# Tuning an antibody against CopC

The target was the copper resistance protein CopC from Mycolicibacterium.

Target sequence: MKPLRWMTAATVMTATAVLTPAIASAHDWVVATTPAENSTGPSPTQVSITYNEAVKNPEIWVIGPDHAEWTTGELKGSGASYSVALRPALIPGEYIVHWHNTSADGDEVHSQWSFTVG

Starting antibody Fv, numbered sequentially along each chain: VH: EVQLVESGPALVKPTQTLTLTCSFSGFSVSEPYFMVSWIRQPPGKALEWLALIENIPDRDYITYSSSLKTRLTISKDTSKSQVVLTMTNMDPVDTATYYCARPGPGVSLLPTNLGLWGRGTLVTVSS VL: QPVLTQPPSASGTPGQRVTISCSGSSSNIGKNKVSWYQQVPGTAPKLLIYGNNKRPSGVPDRFSGSKSATSASLAISGLQSEDEADYYCAAKANSNNNEMVFGGGTKLTVL

Co-folded model of the target and the binder:
Amino acid sequence: MKPLRWMTAATVMTATAVLTPAIASAHDWVVATTPAENSTGPSPTQVSITYNEAVKNPEIWVIGPDHAEWTTGELKGSGASYSVALRPALIPGEYIVHWHNTSADGDEVHSQWSFTVG
Amino acid sequence: EVQLVESGPALVKPTQTLTLTCSFSGFSVSEPYFMVSWIRQPPGKALEWLALIENIPDRDYITYSSSLKTRLTISKDTSKSQVVLTMTNMDPVDTATYYCARPGPGVSLLPTNLGLWGRGTLVTVSS
Amino acid sequence: QPVLTQPPSASGTPGQRVTISCSGSSSNIGKNKVSWYQQVPGTAPKLLIYGNNKRPSGVPDRFSGSKSATSASLAISGLQSEDEADYYCAAKANSNNNEMVFGGGTKLTVL
Repeated sequence: MKPLRWMTAATVMTATAVLTPAIASAHDWVVATTPAENSTGPSPTQVSITYNEAVKNPEIWVIGPDHAEWTTGELKGSGASYSVALRPALIPGEYIVHWHNTSADGDEVHSQWSFTVG
Repeated sequence: EVQLVESGPALVKPTQTLTLTCSFSGFSVSEPYFMVSWIRQPPGKALEWLALIENIPDRDYITYSSSLKTRLTISKDTSKSQVVLTMTNMDPVDTATYYCARPGPGVSLLPTNLGLWGRGTLVTVSS
Repeated sequence: QPVLTQPPSASGTPGQRVTISCSGSSSNIGKNKVSWYQQVPGTAPKLLIYGNNKRPSGVPDRFSGSKSATSASLAISGLQSEDEADYYCAAKANSNNNEMVFGGGTKLTVL
């Protein structure tokens, strides 16, 4: 009858210490973009974002070097991946892609990334 | 031409609430992406970012300095072309020049590209 | 205790090249673009560099910026007496919202 009492102690202590930090508040939401973040390239017809998890209430806007909105049409996608079309004939310069969503915890998250048409 | 002017009291007593107004002219309230930041600077010390209000069509987004957010409220009044900052429970350490700022023409429209600044307004917190 | 660390002072003689460093972390400078501000005493700050290395119209080309990993640098070539000012770096504090942070500032003296 020797090993039973250590098994109870070992089992109880193993699960509790590892998990609790507020990791969601510290990690990056955006894991992929098209065009690639900070890239320079030809005019895209849309932009896309892949988040690190499924999001609620996603929104995407694109502001051009002329400070005008270049987004057109409705946001498309589901879960963690979304895209929006752009107006044709993009002028050269830096485009700012603004994004917003609501996390599963109910937090509002809003930031941006950029690409350049060259 | 875009201009920003800060206004508010030059003197505030400890515990009072400070209300500052940033008045702006020379740009349209119909801009598809409107943004204004508040920054302060205690005499002889570093710049400290306070708050940002952004309007992307149909909604406002507000960001506060994490260290001051319980004391700060930012809002806009589009009918008056104004942004208002309120800071509660003022203390002598809050004595500073307060600036409003935004991106100017010719730079990417990012909140960190503060190309246009008001001249600042000095607020002294003293009894 | 600014999140972004700058040397408190720097100096040079006219015609020299000087650099001002700005040290951050993977969450701020590592993920976000850096801007630089010049502030002549008694005046509002002026945007000097944005997007790590871009100059607004009217900023002389002797001012340049760069970023590597979690640090940024402002370089001033051909130093002039009017360059005597305070210099601040700035970036977003993180990649998930628009909270901004400034460096502690560097007082540049032209000898």

All structures and binding outcomes here were computed, not measured.

## Round 1

Heavy p.Met35Lys came with light p.Asn97Ser. The methionine had no steady target contact, and the asparagine grazed target His110 and Ser111. Predicted affinity decreased sharply, so the starting design remained the baseline. No reliable complex emerged, and such sparse contacts did not explain why.

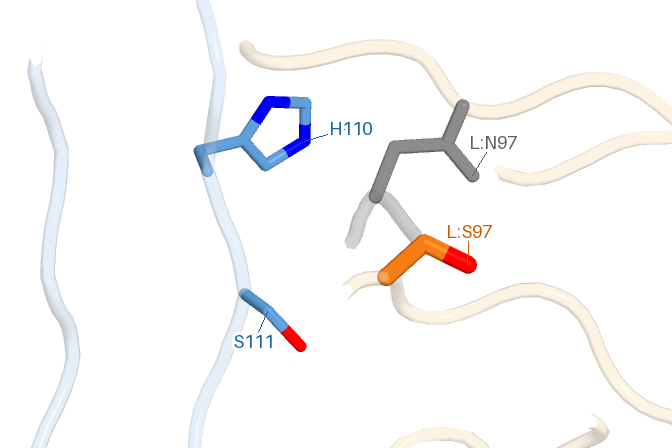
Light p.Asn97Ser beside target His110 and Ser111, with the old side chain gray, the new one orange and target residues blue. Dashes in these pictures mark polar contacts in a single prediction; some don't hold up in repeat predictions, and the text doesn't count them.

## Round 2

Heavy p.Tyr33Thr replaced a ring that lay against target Ile63 and His98 and hydrogen-bonded to the latter, while light p.Asn97Gly removed the side chain near target His110 and Ser111. Predicted affinity increased, and both replacements entered the baseline.

The threonine still touched target Ile63. The antibody shifted, bringing heavy Glu54, Ile56 and Pro57 against target His110, His100 and Trp61, respectively. Smaller residues may have let it settle differently, though neither replacement was tested alone.

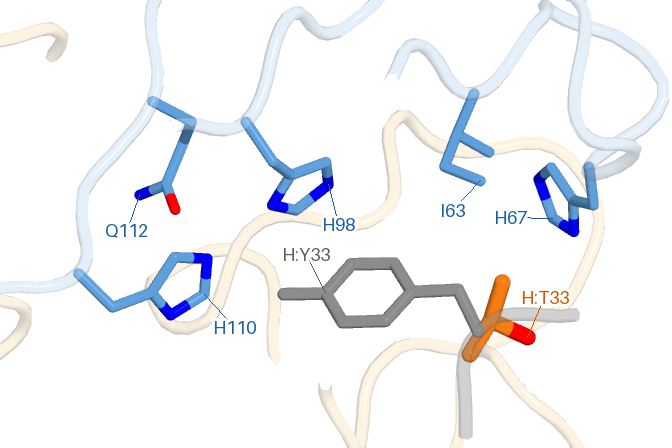
Heavy p.Tyr33Thr with target Ile63, His67, His98, His110 and Gln112.

## Round 3

Light p.Lys33Leu replaced a lysine that formed a salt bridge with target Glu94 and a hydrogen bond with target Ser114. An increase in predicted affinity made this the baseline.

The leucine rested against target Glu37 and Asn38. In the shifted complex, heavy Glu54 bonded to target Gln112, the heavy Leu109 backbone bonded to target Glu94, and heavy Leu110 met target Trp113. These gains probably outweighed the losses, since exposed salt bridges often contribute little.

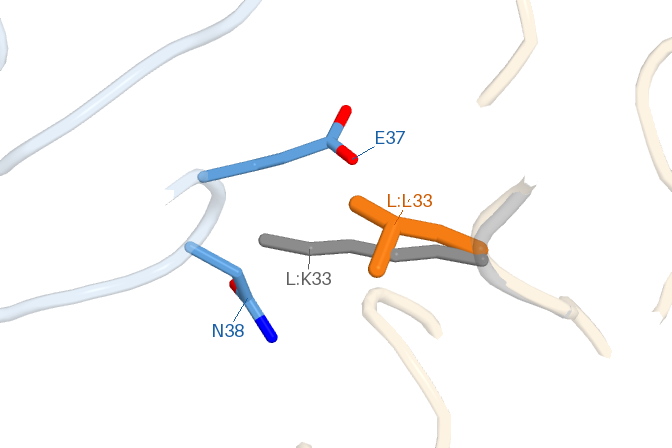
Light p.Lys33Leu by target Glu37 and Asn38, with the old binder overlaid on the new pose.

## Round 4

The heavy chain received p.Pro32Glu, p.Tyr61Asp and p.Ser108Thr. The proline had brushed target His67, the tyrosine leaned on target His110, and the serine hydrogen-bonded to target Glu94. Predicted affinity decreased, and the baseline stood.

The aspartate and threonine kept those partners, but heavy Leu109 lost its backbone bond to target Glu94, a possible cause that could not be traced to one replacement.

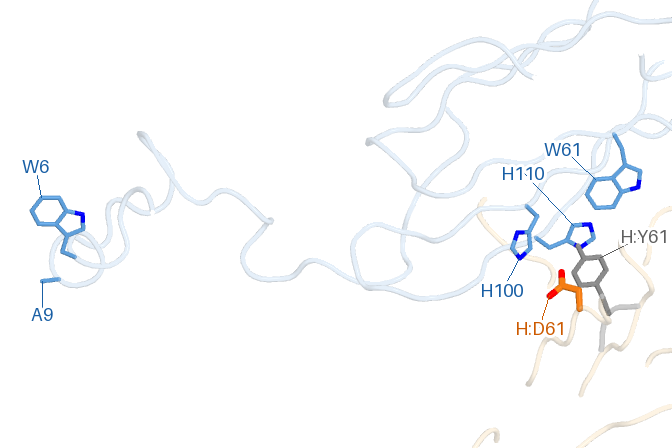
Heavy p.Tyr61Asp with target Trp61, His100 and His110.

## Round 5

Heavy p.Leu110Asn was paired with light p.Gly51Phe. The leucine had nestled against target Ile96, Gln112 and Trp113, and the glycine backbone bonded to target Asn38. The pair was dropped after a large decrease in predicted affinity.

No dependable binding arrangement appeared. A polar amide may have suited that greasy patch poorly, or the ring may have crowded the glycine's site.

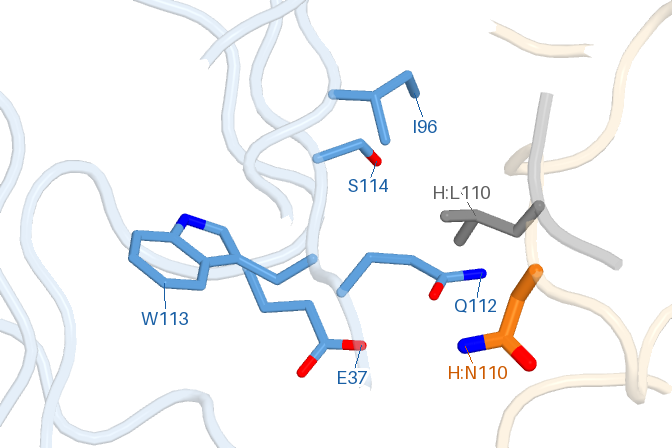
Heavy p.Leu110Asn among target Ile96, Gln112 and Trp113.

## Round 6

Heavy p.Leu110Lys changed the same leucine, alongside light p.Leu33Met and p.Asn98Tyr. Light Leu33 had contacted target Glu37 and Asn38, and light Asn98 hydrogen-bonded to target Ser111 and Gln112. Predicted affinity decreased steeply, and none was kept.

The antibody could not be placed with confidence. Burying a charge or losing the asparagine's bonds could each have contributed.

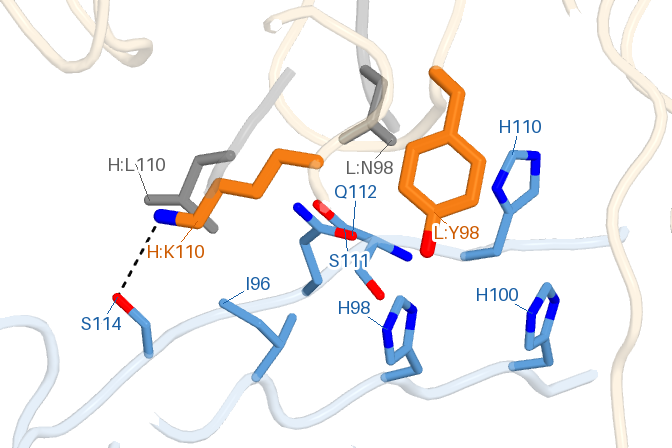
Heavy p.Leu110Lys and light p.Asn98Tyr with target Ile96, Ser111 and Gln112.

## Round 7

Heavy p.Asp60Asn and p.Ser108Asp accompanied light p.Leu33Ile. Heavy Asp60 had no steady partner, the serine bonded to target Glu94, and the leucine lay against target Glu37 and Asn38. The set decreased predicted affinity and was discarded.

The isoleucine preserved the leucine's contacts, but heavy Asp108 sat close to target Glu94, suggesting repulsion between negative charges.

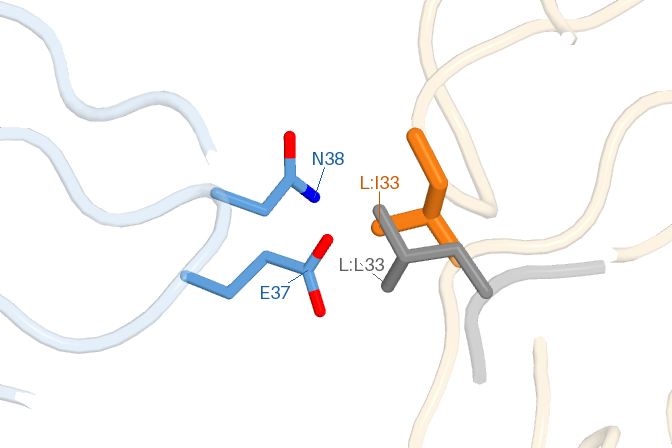
Light p.Leu33Ile beside target Glu37 and Asn38.

## Round 8

Heavy p.Pro32Arg and p.Pro111Ile replaced prolines that, respectively, grazed target His67 and rested on target Gln112. Predicted affinity decreased greatly, leaving the baseline in place.

The arginine gained a salt bridge to target Glu69, yet the antibody moved and lost the three heavy-chain contacts gained in round 3. The rigid prolines may have been holding their loops in shape.

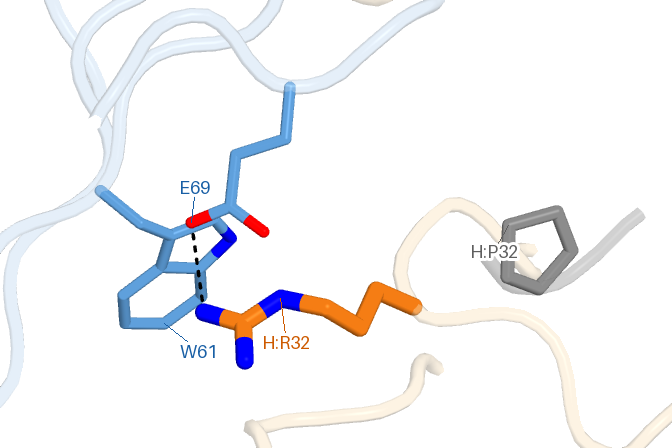
Heavy p.Pro32Arg near target Trp61 and Glu69, with the old binder overlaid on the new pose.

## Round 9

Heavy p.Ile56Phe came with light p.Lys92Asp. The isoleucine had only skimmed target Trp61, while the lysine hydrogen-bonded to target Ser111. A large decrease in predicted affinity ruled out the pair.

The phenylalanine met target Trp61 and His98, and the aspartate kept the lysine's bond, but heavy Glu54 and Leu109 lost their bonds to target Gln112 and Glu94. Either the added bulk or the reversed charge could have moved the antibody.

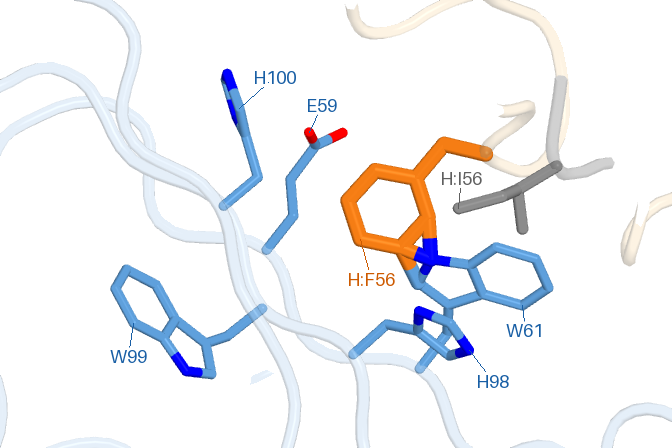
Heavy p.Ile56Phe near target Trp61, His98 and His100, with the old binder overlaid on the new pose.

## Round 10

Heavy p.Pro57Ser and p.Tyr61Thr joined light p.Lys31Asn. The proline had brushed target Trp61, the tyrosine contacted target His110, and the lysine lay along target Trp29. Predicted affinity decreased markedly, and the baseline held.

The asparagine only grazed target Glu37, and heavy Glu54 lost its bonds to target His110 and Gln112. Shorter side chains perhaps supported the interface less well.

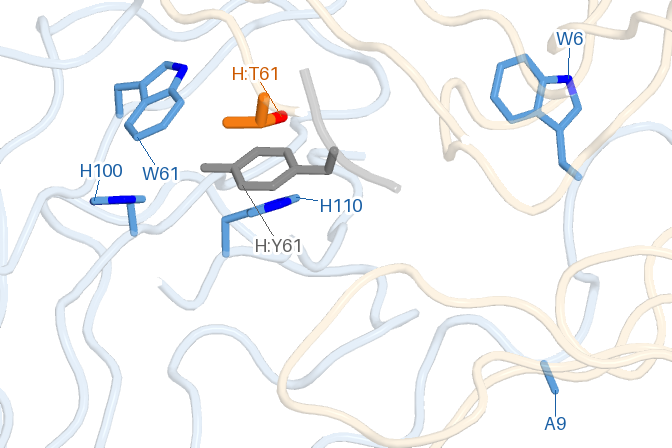
Heavy p.Tyr61Thr with target Trp61, His100 and His110.

## Round 11

Light p.Ser95Gly replaced a serine in faint contact with target Trp29, Val30 and Trp99. Predicted affinity was essentially unchanged, so the serine stayed. Glycine still brushed the first two, suggesting that the side chain added little.

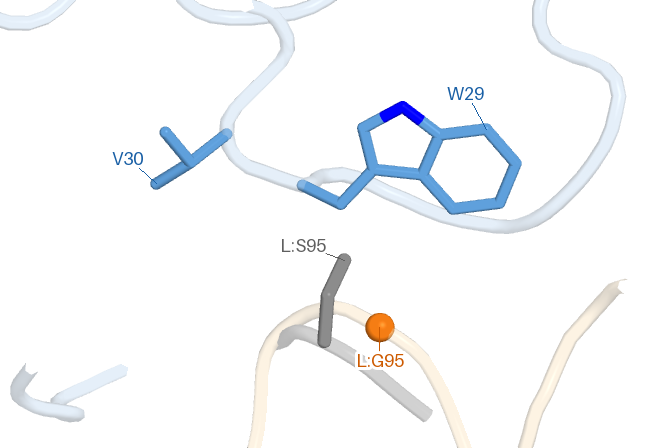
Light p.Ser95Gly by target Trp29 and Val30.

## Round 12

Heavy p.Ile56Met and p.Tyr61Asp were combined with light p.Gly51Arg. The isoleucine had skimmed target Trp61, the tyrosine leaned on target His110, and the glycine backbone bonded to target Asn38. Predicted affinity decreased sharply, and all three were dropped.

No trustworthy complex resulted. As in rounds 4 and 5, losing the tyrosine ring or enlarging the glycine was a plausible cause.

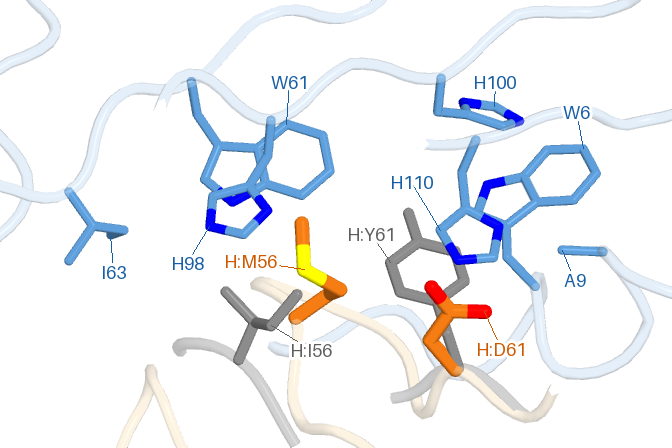
Heavy p.Tyr61Asp and p.Ile56Met near target Trp61, His100 and His110, with the variant overlaid on the earlier pose.

## Round 13

Light p.Lys92Thr shortened a side chain that hydrogen-bonded to target Ser111. This alone greatly decreased predicted affinity, so the lysine stayed.

The modelled placement became uncertain. Since aspartate had kept the bond in round 9 and that variant also fared badly, the lysine's reach or positive charge may have mattered beyond the bond itself.

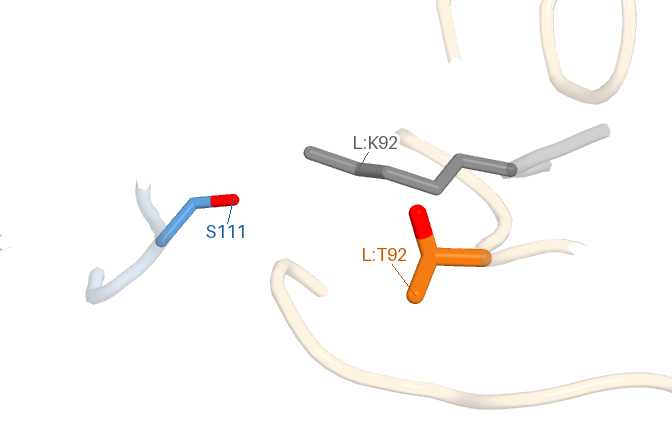
Light p.Lys92Thr beside target Ser111.

## Round 14

Heavy p.Glu54Lys and p.Ile56Asn replaced a glutamate bonded to target His110 and Gln112 and the isoleucine near target Trp61. Predicted affinity showed a steep decrease, and neither was retained.

No convincing complex was found. Lysine cannot accept hydrogen bonds as glutamate does, which offered one explanation, although the asparagine may have contributed.

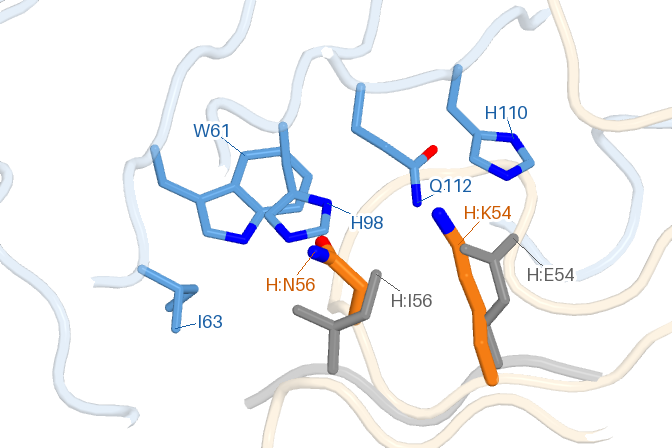
Heavy p.Ile56Asn and p.Glu54Lys near target Trp61, His110 and Gln112, with the variant overlaid on the earlier pose.

## Round 15

Heavy p.Met35Leu changed a residue that just reached target Gln112. Predicted affinity decreased, and the methionine remained.

The leucine made no steady contact, while heavy Leu109 lost its bond to target Glu94 and heavy Leu110 left target Trp113. Methionine may have helped position that loop from within the antibody.

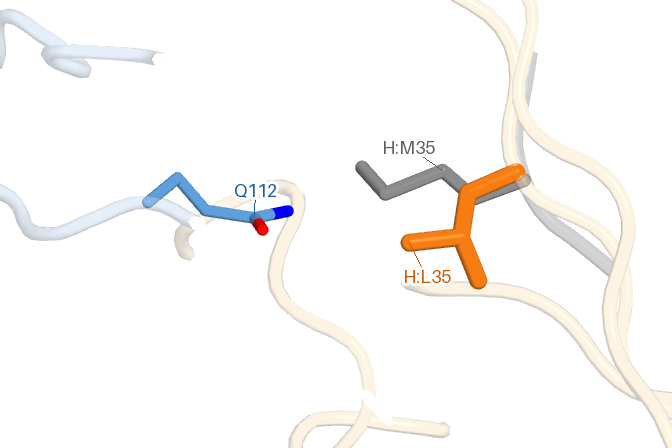
Heavy p.Met35Leu near target Gln112.

## Round 16

The heavy chain received p.Glu31Asp, p.Ile56Phe and p.Pro57Lys. The glutamate had no steady partner, and the other two only grazed target Trp61. Predicted affinity increased, and all three joined the baseline.

The aspartate hydrogen-bonded to target His67, the lysine lay against target Trp61, and the phenylalanine settled among target Glu59, Trp61, His98, Trp99, His100 and His110. A ring plausibly suited this aromatic patch. However, the same phenylalanine had appeared in round 9, so its companions seemed to matter and it could not take sole credit.

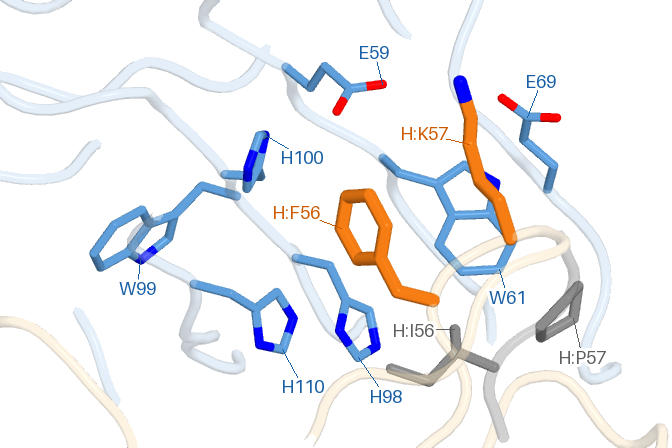
Heavy p.Ile56Phe and p.Pro57Lys with target Glu59, Trp61, His98, Trp99, His100 and His110.

## Round 17

Heavy p.Leu109Met altered a residue whose backbone bonded to target Glu94. Predicted affinity held about level, and the leucine was kept. Methionine preserved the bond and added contact with target Ile96, suggesting that the backbone did most of the work here.

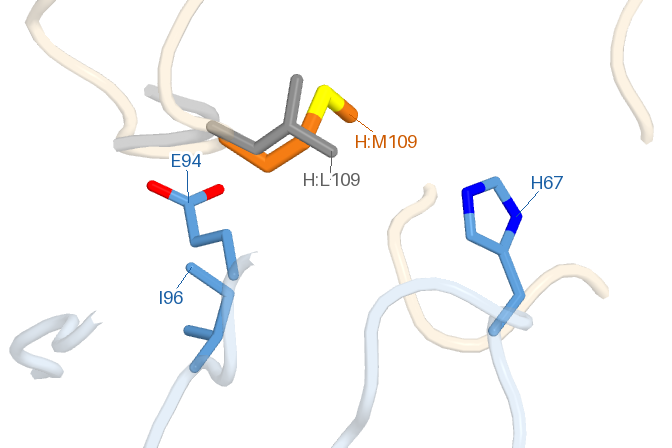
Heavy p.Leu109Met with target His67, Glu94 and Ile96.

## The final design

The best design came from round 16, with a confidently modelled interface and a large increase in predicted affinity over the start. It carried heavy p.Glu31Asp, p.Tyr33Thr, p.Ile56Phe and p.Pro57Lys, plus light p.Lys33Leu and p.Asn97Gly.

Final sequence: VH: EVQLVESGPALVKPTQTLTLTCSFSGFSVSDPTFMVSWIRQPPGKALEWLALIENFKDRDYITYSSSLKTRLTISKDTSKSQVVLTMTNMDPVDTATYYCARPGPGVSLLPTNLGLWGRGTLVTVSS VL: QPVLTQPPSASGTPGQRVTISCSGSSSNIGKNLVSWYQQVPGTAPKLLIYGNNKRPSGVPDRFSGSKSATSASLAISGLQSEDEADYYCAAKANSNGNEMVFGGGTKLTVL

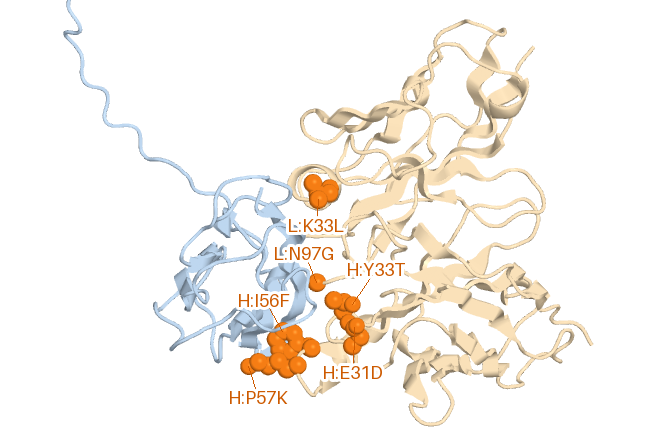
The final complex, with the target pale blue, the binder pale orange and side chains that differ from the start as orange spheres.

## What CopC wanted from a binder

The clearest preferences, from single replacements, were leucine over lysine at light 33 beside target Glu37 and Asn38, lysine at light 92 reaching target Ser111, and methionine at heavy 35.

In combination, the predictions favored aromatic rings at heavy 56 and 61 against the target's tryptophan and histidine patch, and hydrophobic heavy Leu110 against target Trp113. Around these sat polar partners: heavy Glu54 and light Asn98 for target Gln112, heavy Asp31 for target His67, and small, neutral heavy Ser108 plus the heavy Leu109 backbone for target Glu94.

The predictions disfavored variants with an acid at heavy 108, lysine at heavy 54, a polar residue at heavy 110, bulk at light 51, or replaced prolines at heavy 32 and 111, although none of those changes was tested alone.